Mutating a minibinder against a Clostridiaceae DUF2004 domain-containing protein

Target sequence: MKSKIIDYLNDNDLDDIKEIKVSEKDVFVLKLNYYFDSLEIEGANSYAKDECEEGEESIEFYEDFILPYLSDSAVDNVEDIVRDVCEELDLEYQLISFDIDVEESEYNTFIIAFYERDKEFDLEDYITEII

Starting binder sequence: PSREYIKELRKRVLRAMASLIDIDFESPEEVIDVVARRIYERLKEELGGELKVSYEEIREEALRTFFGSEYDPRDKGQLVLGIVKVVRKVLRRL

A model of the two together, with the target as the first chain:
Amino acid sequence: MKSKIIDYLNDNDLDDIKEIKVSEKDVFVLKLNYYFDSLEIEGANSYAKDECEEGEESIEFYEDFILPYLSDSAVDNVEDIVRDVCEELDLEYQLISFDIDVEESEYNTFIIAFYERDKEFDLEDYITEII
Amino acid sequence: PSREYIKELRKRVLRAMASLIDIDFESPEEVIDVVARRIYERLKEELGGELKVSYEEIREEALRTFFGSEYDPRDKGQLVLGIVKVVRKVLRRL
Repeated sequence: MKSKIIDYLNDNDLDDIKEIKVSEKDVFVLKLNYYFDSLEIEGANSYAKDECEEGEESIEFYEDFILPYLSDSAVDNVEDIVRDVCEELDLEYQLISFDIDVEESEYNTFIIAFYERDKEFDLEDYITEII
Repeated sequence: PSREYIKELRKRVLRAMASLIDIDFESPEEVIDVVARRIYERLKEELGGELKVSYEEIREEALRTFFGSEYDPRDKGQLVLGIVKVVRKVLRRL
């Protein structure tokens, strides 16, 4: 099961996958990266130019427009991939998206937990073990 | 094909899609065939007779993304996200 999940995610353009051990039993936690394509970067710039009233030289251009646009793209794509593998394997998931690092904005990092549908689990309770 | 080949192929297909950002689409119907045709033609150039995804299959992904889903092509940000999603889904089928 674990290797099937990792292989599927790798085959779907999610990279730098590492298992994170947590104190909870019967949960499989991964840390991974979604790398942006050039078109996503172009889209973010086009969106920010249209929406940012403060202009291209402002702090708001990057922080309030570029990065949120990229984050939305990453979350949408990652969840689509993760839902597909969870449907195949009859699993539930929870996901945490890290803030995109302004100095390393080529990718977005995720923590994803996979577990059986009848398990009660809250990934937020294990944040200190992950970070 | 290897994961690295698919990643390079994706970059090339998305580069070919970039000019579509400048088009003011009025409806989902306008965008579906344009997106699907551009993806198909570029994949045909790259893979030739080895292309195992049909135009109709690509069009189906574009239809699902733009016609009855969350991506409104009249919004340029959503148009880009929709295009990226279609390309990524099509390449998963290779």

The site on the target is mostly helical and strongly acidic. It includes loop residues D13, D15 and D37, helical residues E40, E42, D72, D76, D80 and D84, and the less polar L39, Y69, I81 and strand residue Y34. The 94-residue binder meets it mainly through helices 1 and 4.

All structures and effects here are computed, not measured. Each candidate is made from the current lead, initially the starting binder, and compared with it. Mutations always refer to the binder.

1. If the binder is given R10Y, it is predicted to bind less strongly. R10, in helix 1, forms salt bridges with target D13 and D37, whereas tyrosine only grazes D13. Binder R88 also loses its bridge to D37. A neutral ring is probably a poor substitute for a positive charge between these carboxylates. The starting binder remains the lead.

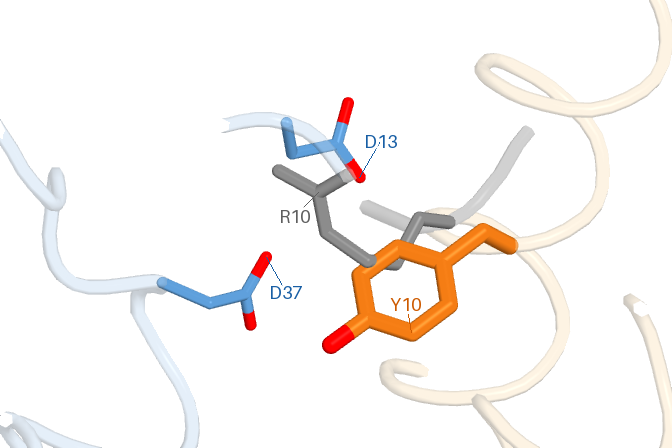
R10Y beside target D13 and D37, with the old side chain in gray, the new one in orange and target residues in blue. The close-ups each come from a single predicted structure, whose polar contacts are dashed; only those that persist from model to model count as bonds in the text.

2. As for R10K/E70K/R92K, the binder is expected to bind about as well as before. K10 keeps the bridge to target D13 but not D37. In a binder loop, K70 turns a like-charge approach to target D76 into a salt bridge, but lies near positive target R83. K92 trades target N12 and I81 for Y8 and D84. Gains and losses may cancel, and the mutations are not kept.

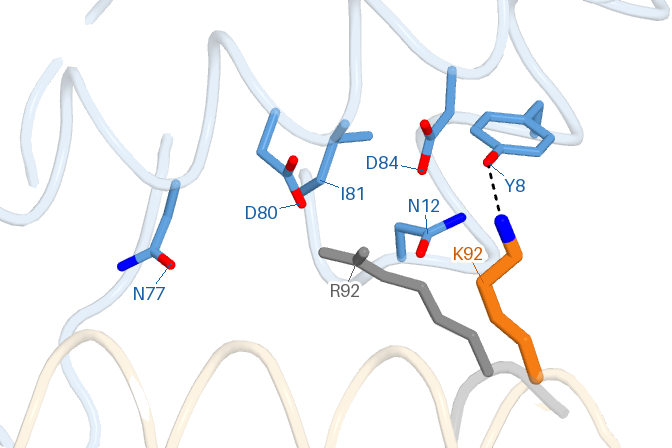
R92K with target Y8, N12, I81 and D84.

3. When L81K is introduced, predicted binding improves. In helix 4, lysine rests against target Y69 and S73 just as leucine did, while binder R3 and R92 gain bridges to target D7 and D84. Lysine plausibly suits this spot because its long stem preserves packing while bringing positive charge near target D72 and D76. This becomes the current lead.

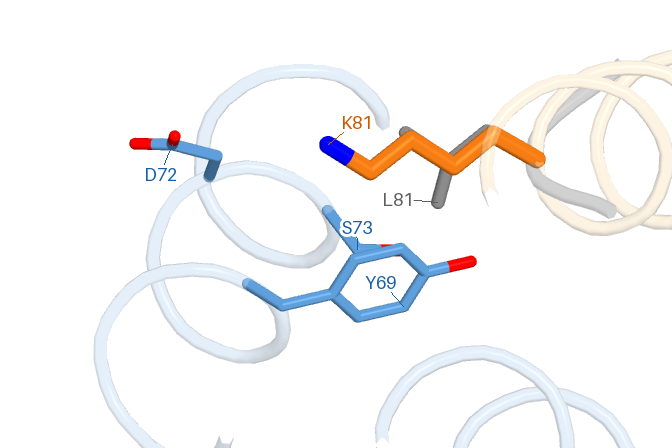
L81K with target Y69, D72 and S73.

4. The K7R/R92L candidate is computed to be neutral for binding. In helix 1, R7 keeps lysine's bridge to target D15 and adds D13. In helix 4, L92 still touches target N12 but gives up the hydrogen bond to it and the bridge to D84. One change may offset the other, and the lead stands.

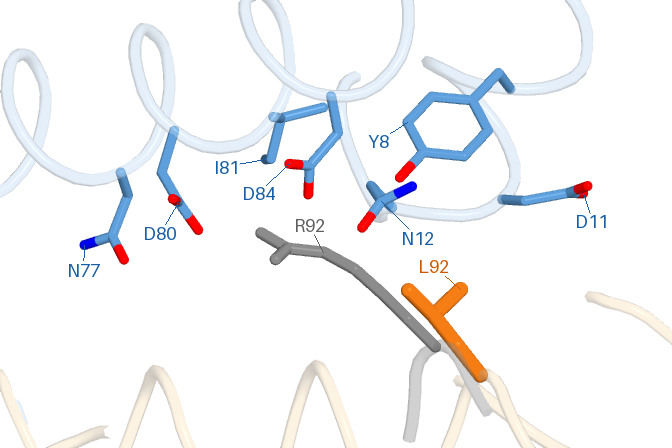
R92L with target N12, I81 and D84.

5. Carrying K7Y/M17N/A18V, the binder is greatly impaired in predicted binding. All of these lie in helix 1. Y7 touches target D13 but loses the bridge to D15. N17, like methionine, only brushes target L39, and V18 makes fuller contact with L39 and E42 than alanine did. Binder R88 also leaves target Y34 and D37. The lost charge pairs may matter, but no single mutation can be blamed, and none is kept.

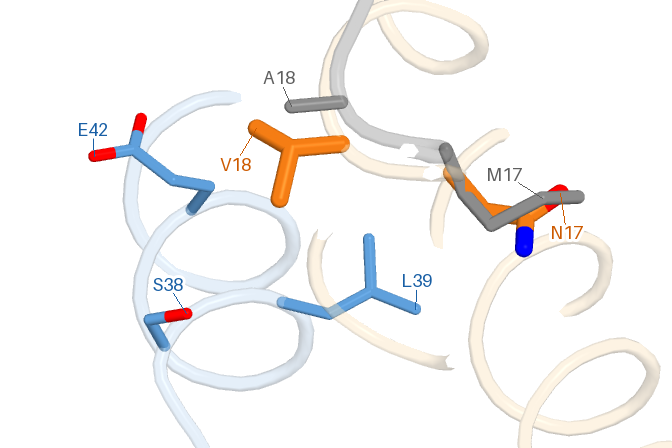
A18V and M17N with target S38, L39 and E42.

6. With A18Q/K81V, the binder is predicted to hold the target less strongly. Q18 gains a hydrogen bond to target S38 and leans on L39. V81, however, hardly reaches target Y69 and S73, where lysine sat snugly. A short, uncharged side chain at 81 is a plausible cause, though this pair does not isolate it. The lead is unchanged.

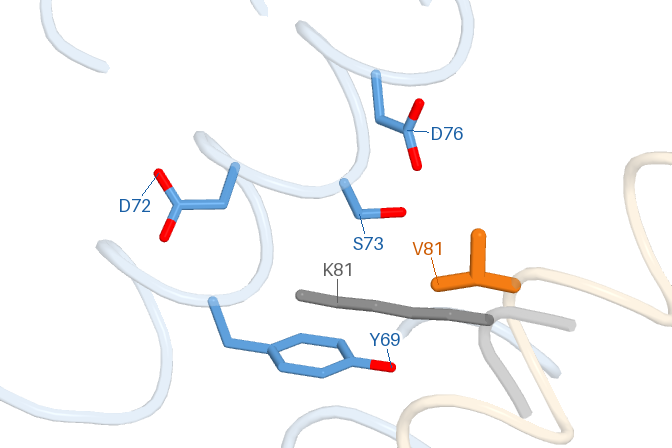
K81V with target Y69, D72, S73 and D76.

7. For A18K/V80T, the prediction is better binding. Alanine scarcely reached target E42, and K18 now forms a salt bridge with it. T80, in helix 4, is similar in shape to valine and keeps its contacts with target L39 and G43. Binder R88 also gains a bridge to target E40. The added charge at 18 is an appealing explanation, but the mutations arrive together, and both enter the lead.

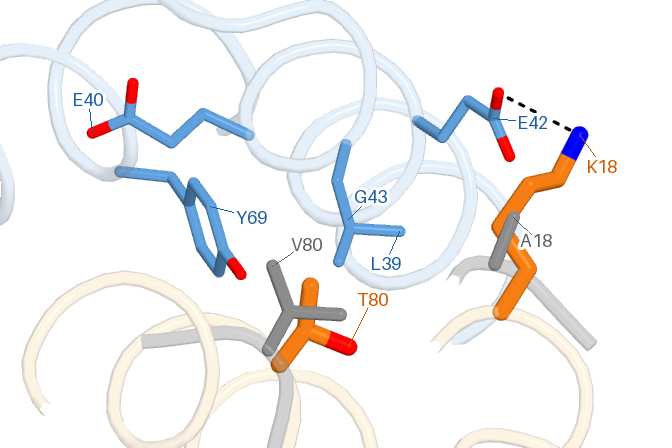
V80T and A18K with target L39, E42 and G43.

8. When K81M is introduced, modelled binding weakens. In the current lead, K81 both lies against target Y69 and S73 and bridges to D72. Methionine retains the packing and makes a backbone hydrogen bond to Y69, but cannot pair with D72. Because the side chains have similar reach, this suggests that the charge contributes. K81 stays.

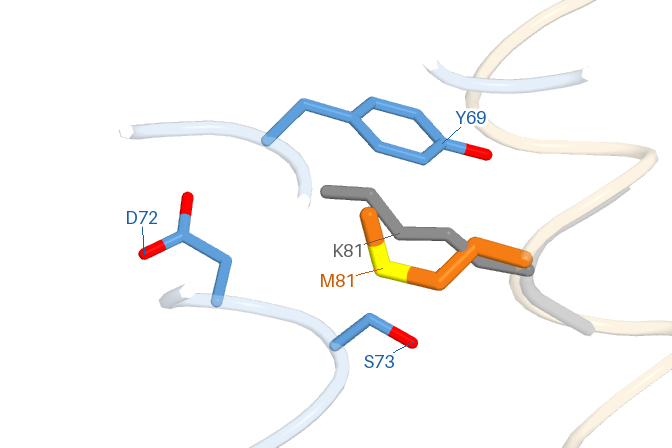
K81M with target Y69, D72 and S73.

9. The K81N candidate is computed to be strongly destabilizing for binding. Asparagine hydrogen-bonds to target S73 but loses both the Y69 contact and the D72 bridge. Binder R10 also lets go of target D37. Since methionine fared less badly, length seems to matter here as well as charge. The lead keeps its lysine.

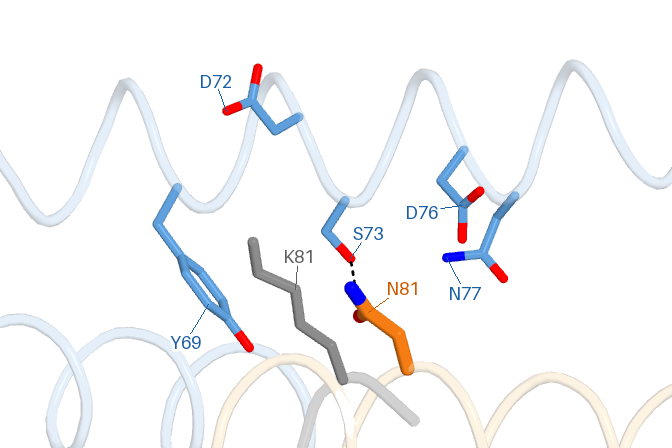
K81N with target Y69, D72 and S73.

10. Carrying D22R/R88Y, the binder is expected to bind far more weakly. Position 22, in helix 1, has no lasting target contact with either side chain. R88, in helix 4, bridges to target D37 and E40 and hydrogen-bonds to Y34 and the Y35 backbone. Tyrosine keeps Y34 and touches N77 but loses the rest, and binder R10 loses D37. The contacts change mainly around 88, yet the effect cannot be separated from that of D22R. Neither is kept.

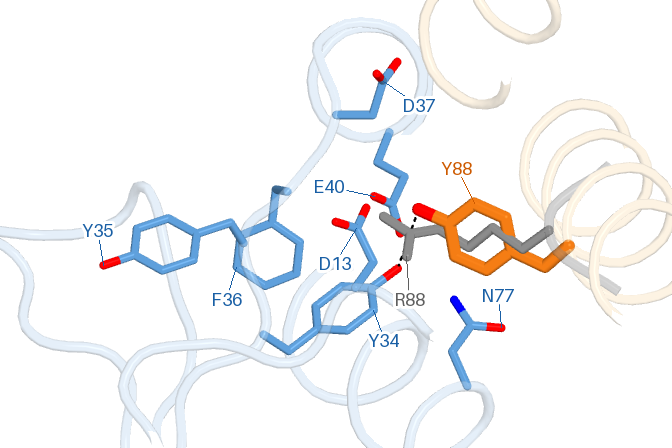
R88Y with target Y34, Y35, D37, E40 and N77.

11. If the binder receives K7R alone, it is predicted to bind about as strongly. Arginine bridges to target D13 as well as to D15, lysine's partner. The extra pairing brings no evident gain, so either positive side chain seems adequate beside this acidic loop. The lead retains K7.

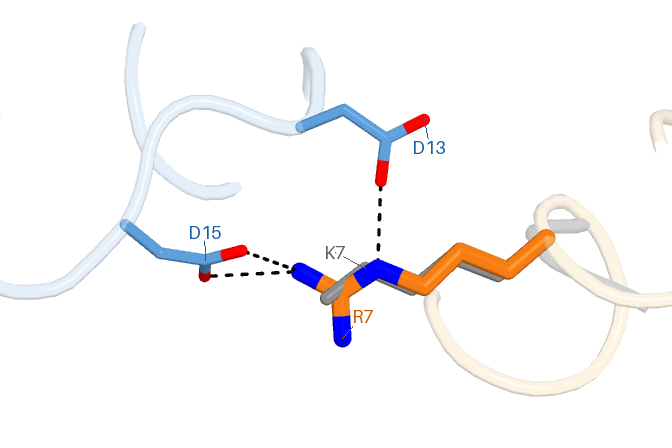
K7R with target D13 and D15.

12. As for K7R/R88Y, the binder ends up worse in predicted binding. R7 again pairs with target D13 and D15. Y88 sits against target Y34 and N77 and hydrogen-bonds to E40, but arginine's salt bridges are gone, as is the bridge from binder R10 to target D37. Since K7R alone is neutral, R88Y is the likely cause in this background. The lead stands.

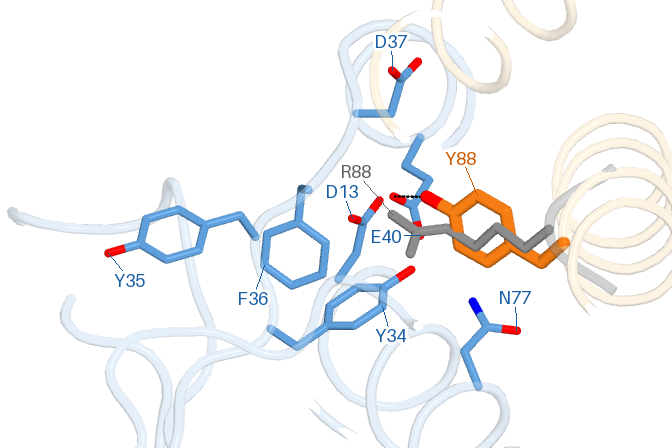
R88Y with target Y34, D37, E40 and N77.

13. When Y71R is introduced, computed binding is essentially unchanged. The loop tyrosine hydrogen-bonds to target D76, whereas arginine finds no steady partner despite the acidic surface. The binder shifts on the target, with its K18 gaining target S38 and L39 and its G77 losing a backbone hydrogen bond to Y69. The Y71 contact appears dispensable, but the mutation offers no gain and is dropped.

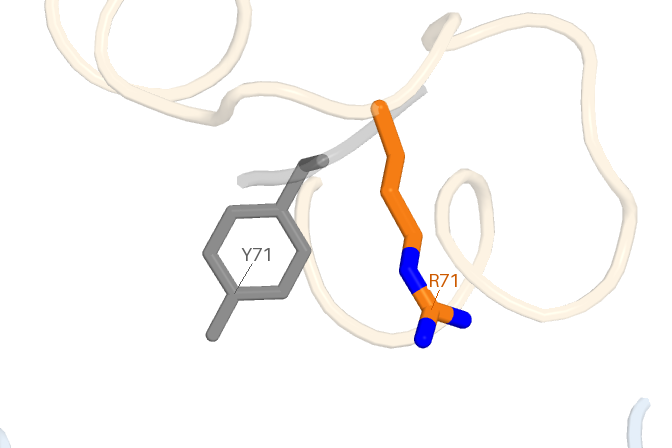
Y71R, with the old binder laid onto the new pose and no target residue close enough to be drawn.

14. The R3F/L14W/K85R candidate is predicted to be strongly destabilizing for binding. In helix 1, F3 still touches target N10 and D11 but loses the bridge to D11, and W14 keeps leucine's contacts with D37 and L39 while hydrogen-bonding to D37. In helix 4, R85 pairs with target D80 but gives up D76, which binder Y71 also releases. Lost charge pairs and the bulk of tryptophan could each contribute. The lead is retained.

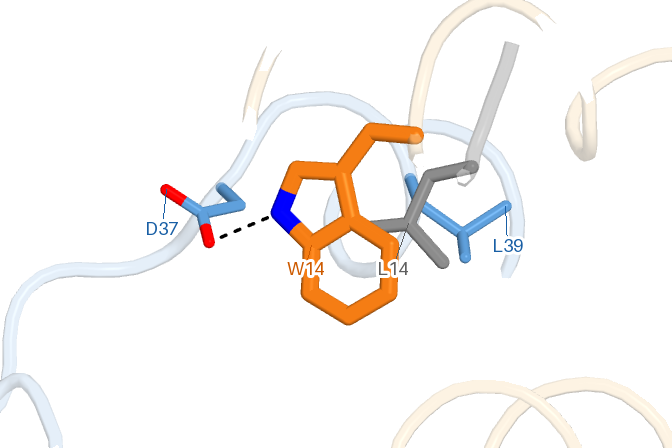
L14W with target D37 and L39.

15. Carrying R3L/R10K/R88N, the binder is severely impaired in modelled binding. L3 loses the bridge to target D11, and K10 holds D13 but not D37. The short N88 hydrogen-bonds only to target N77, abandoning Y34, Y35, D37 and E40. Removing so much charge pairing from an acidic site probably explains the drop, although the individual shares are unknown. None of these mutations is kept.

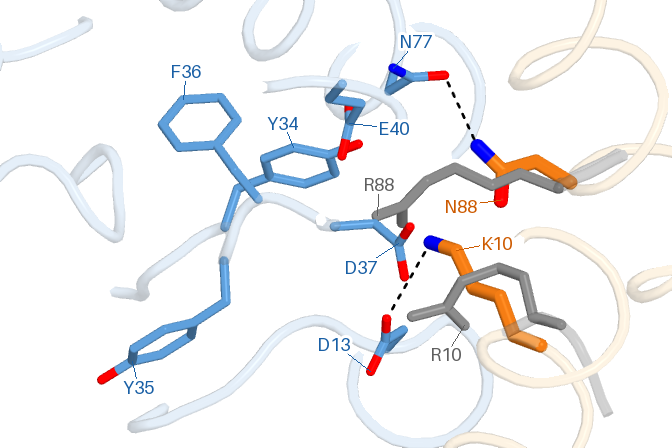
R88N and R10K with target D13, Y34, D37, E40 and N77.

16. With Y55F, the binder is expected to bind much as before. Position 55 lies in helix 3 and makes no sustained target contact with either ring, so the missing hydroxyl has no interface role to lose. The lead is unchanged.

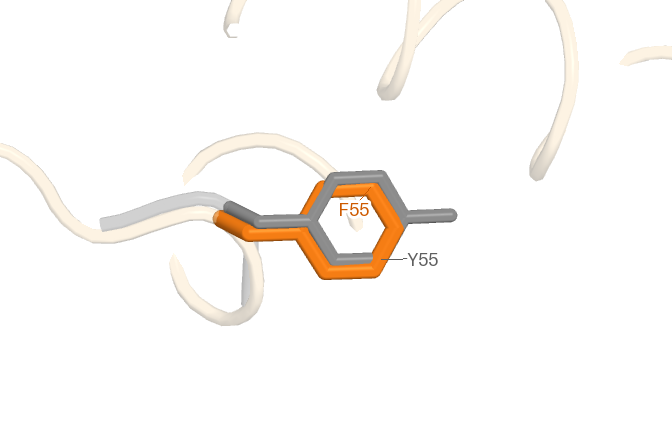
Y55F, with no target residue close enough to be drawn.

17. For L14Q/K18E/V84F, the prediction is far worse binding. In the lead, L14 rests on target D37 and L39, K18 pairs with E42, and V84 in helix 4 lies against L39 and E40. The candidate has no reliably modelled placement, so its contacts cannot be read. A polar residue beside L39, a negative charge facing E42 and a bulky ring at 84 are all possible causes. The lead stands.

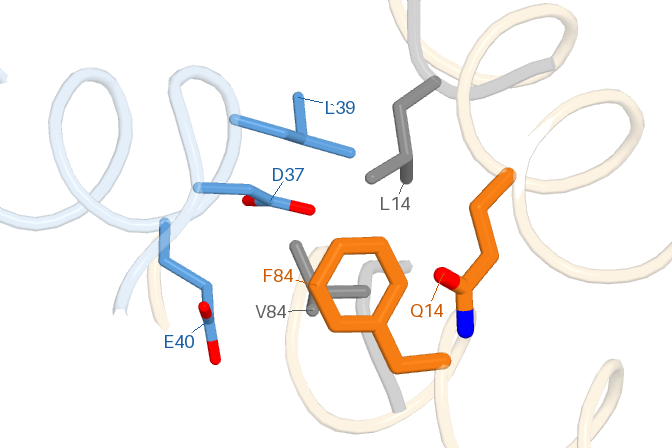
V84F and L14Q with target D37, L39 and E40.

18. When K18L/Q78Y/K81M is introduced, predicted binding stays about level. L18 replaces the bridge to target E42 with packing against L39 and E42, and binder M17 and I21 also settle onto those residues. Position 78, in helix 4, has no steady target contact before or after. M81 touches target S73 and D76 but loses Y69 and D72. Because K81M alone is unfavorable, the other mutations appear to compensate, perhaps through the added packing along helix 1. The candidate is not adopted.

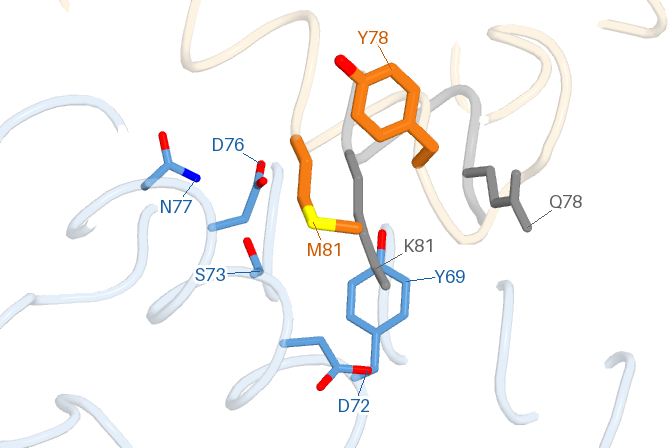
K81M and Q78Y with target Y69, D72, S73 and D76.

19. The V31A/T80V/R88Y candidate is computed to be strongly stabilizing for binding. Position 31, in helix 2, makes no steady target contact, and the restored V80 touches target L39 and G43 as threonine did. Y88 gives up arginine's links to target Y34, Y35, D37 and E40 and lies against D13, N77 and I81, a different placement from that in candidates 10 and 12. Binder R3 gains a bridge to target D7, and R10 loses D37 but hydrogen-bonds to the D11 backbone. The ring may fit better against I81, but the contacts do not show why it moves, and no one mutation can take the credit. This becomes the lead.

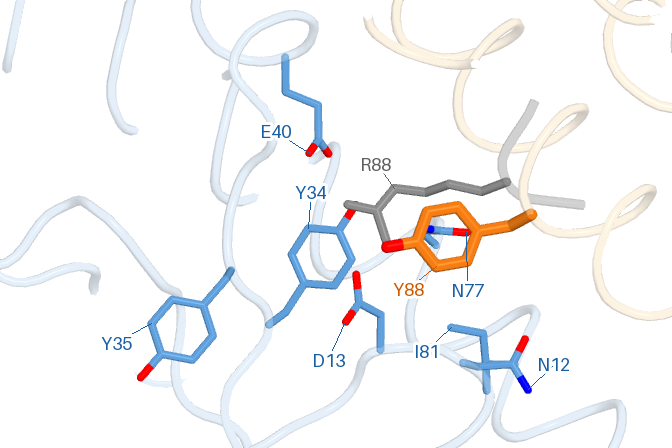
R88Y with target D13, Y34, E40, N77 and I81.

Candidate 19 is the best design overall. It differs from the start by A18K/V31A/L81K/R88Y, has a confidently modelled interface, and is predicted to bind far better than the starting binder.

Final binder sequence: PSREYIKELRKRVLRAMKSLIDIDFESPEEAIDVVARRIYERLKEELGGELKVSYEEIREEALRTFFGSEYDPRDKGQLVKGIVKVVYKVLRRL

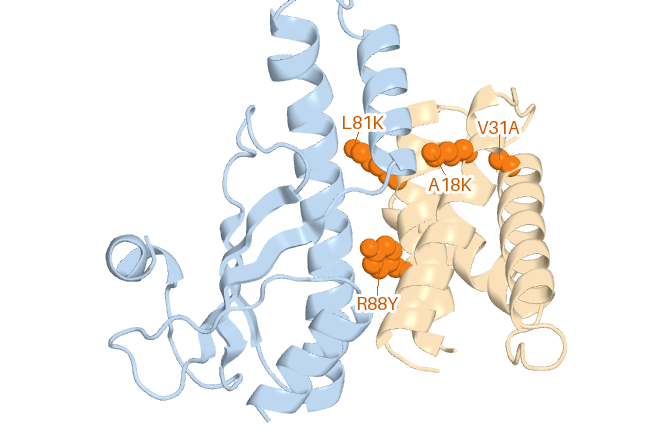
The final complex, with the target in pale blue, the binder in pale orange and side chains that differ from the start as orange spheres.

Against this target, the predictions favor long, positive side chains arranged around a small nonpolar patch. On binder helix 1, R3 pairs with target D7 and D11, K7 with D13 and D15, R10 with D13, and K18 with E42. Arginine serves equally at 7, and leucine may be tolerated at 18. On helix 4, K85, K89 and R92 meet target D76, D80 and D84. Position 81 has the clearest preference: lysine, which combines reach along target Y69 and S73 with charge near D72.

The favored design also keeps modest aliphatic residues at binder 14, 21, 80 and 84, covering the target from L39 to G43. Position 88 depends on its context, with tyrosine favored only alongside V31A/T80V, where it lies against target I81. The predictions discourage tyrosine at 10 and short or uncharged residues at 81. Less certainly, because they come from combined mutations, they also discourage removing the charge at 3 or 7, a negative charge at 18, and bulky rings at 14 or 84.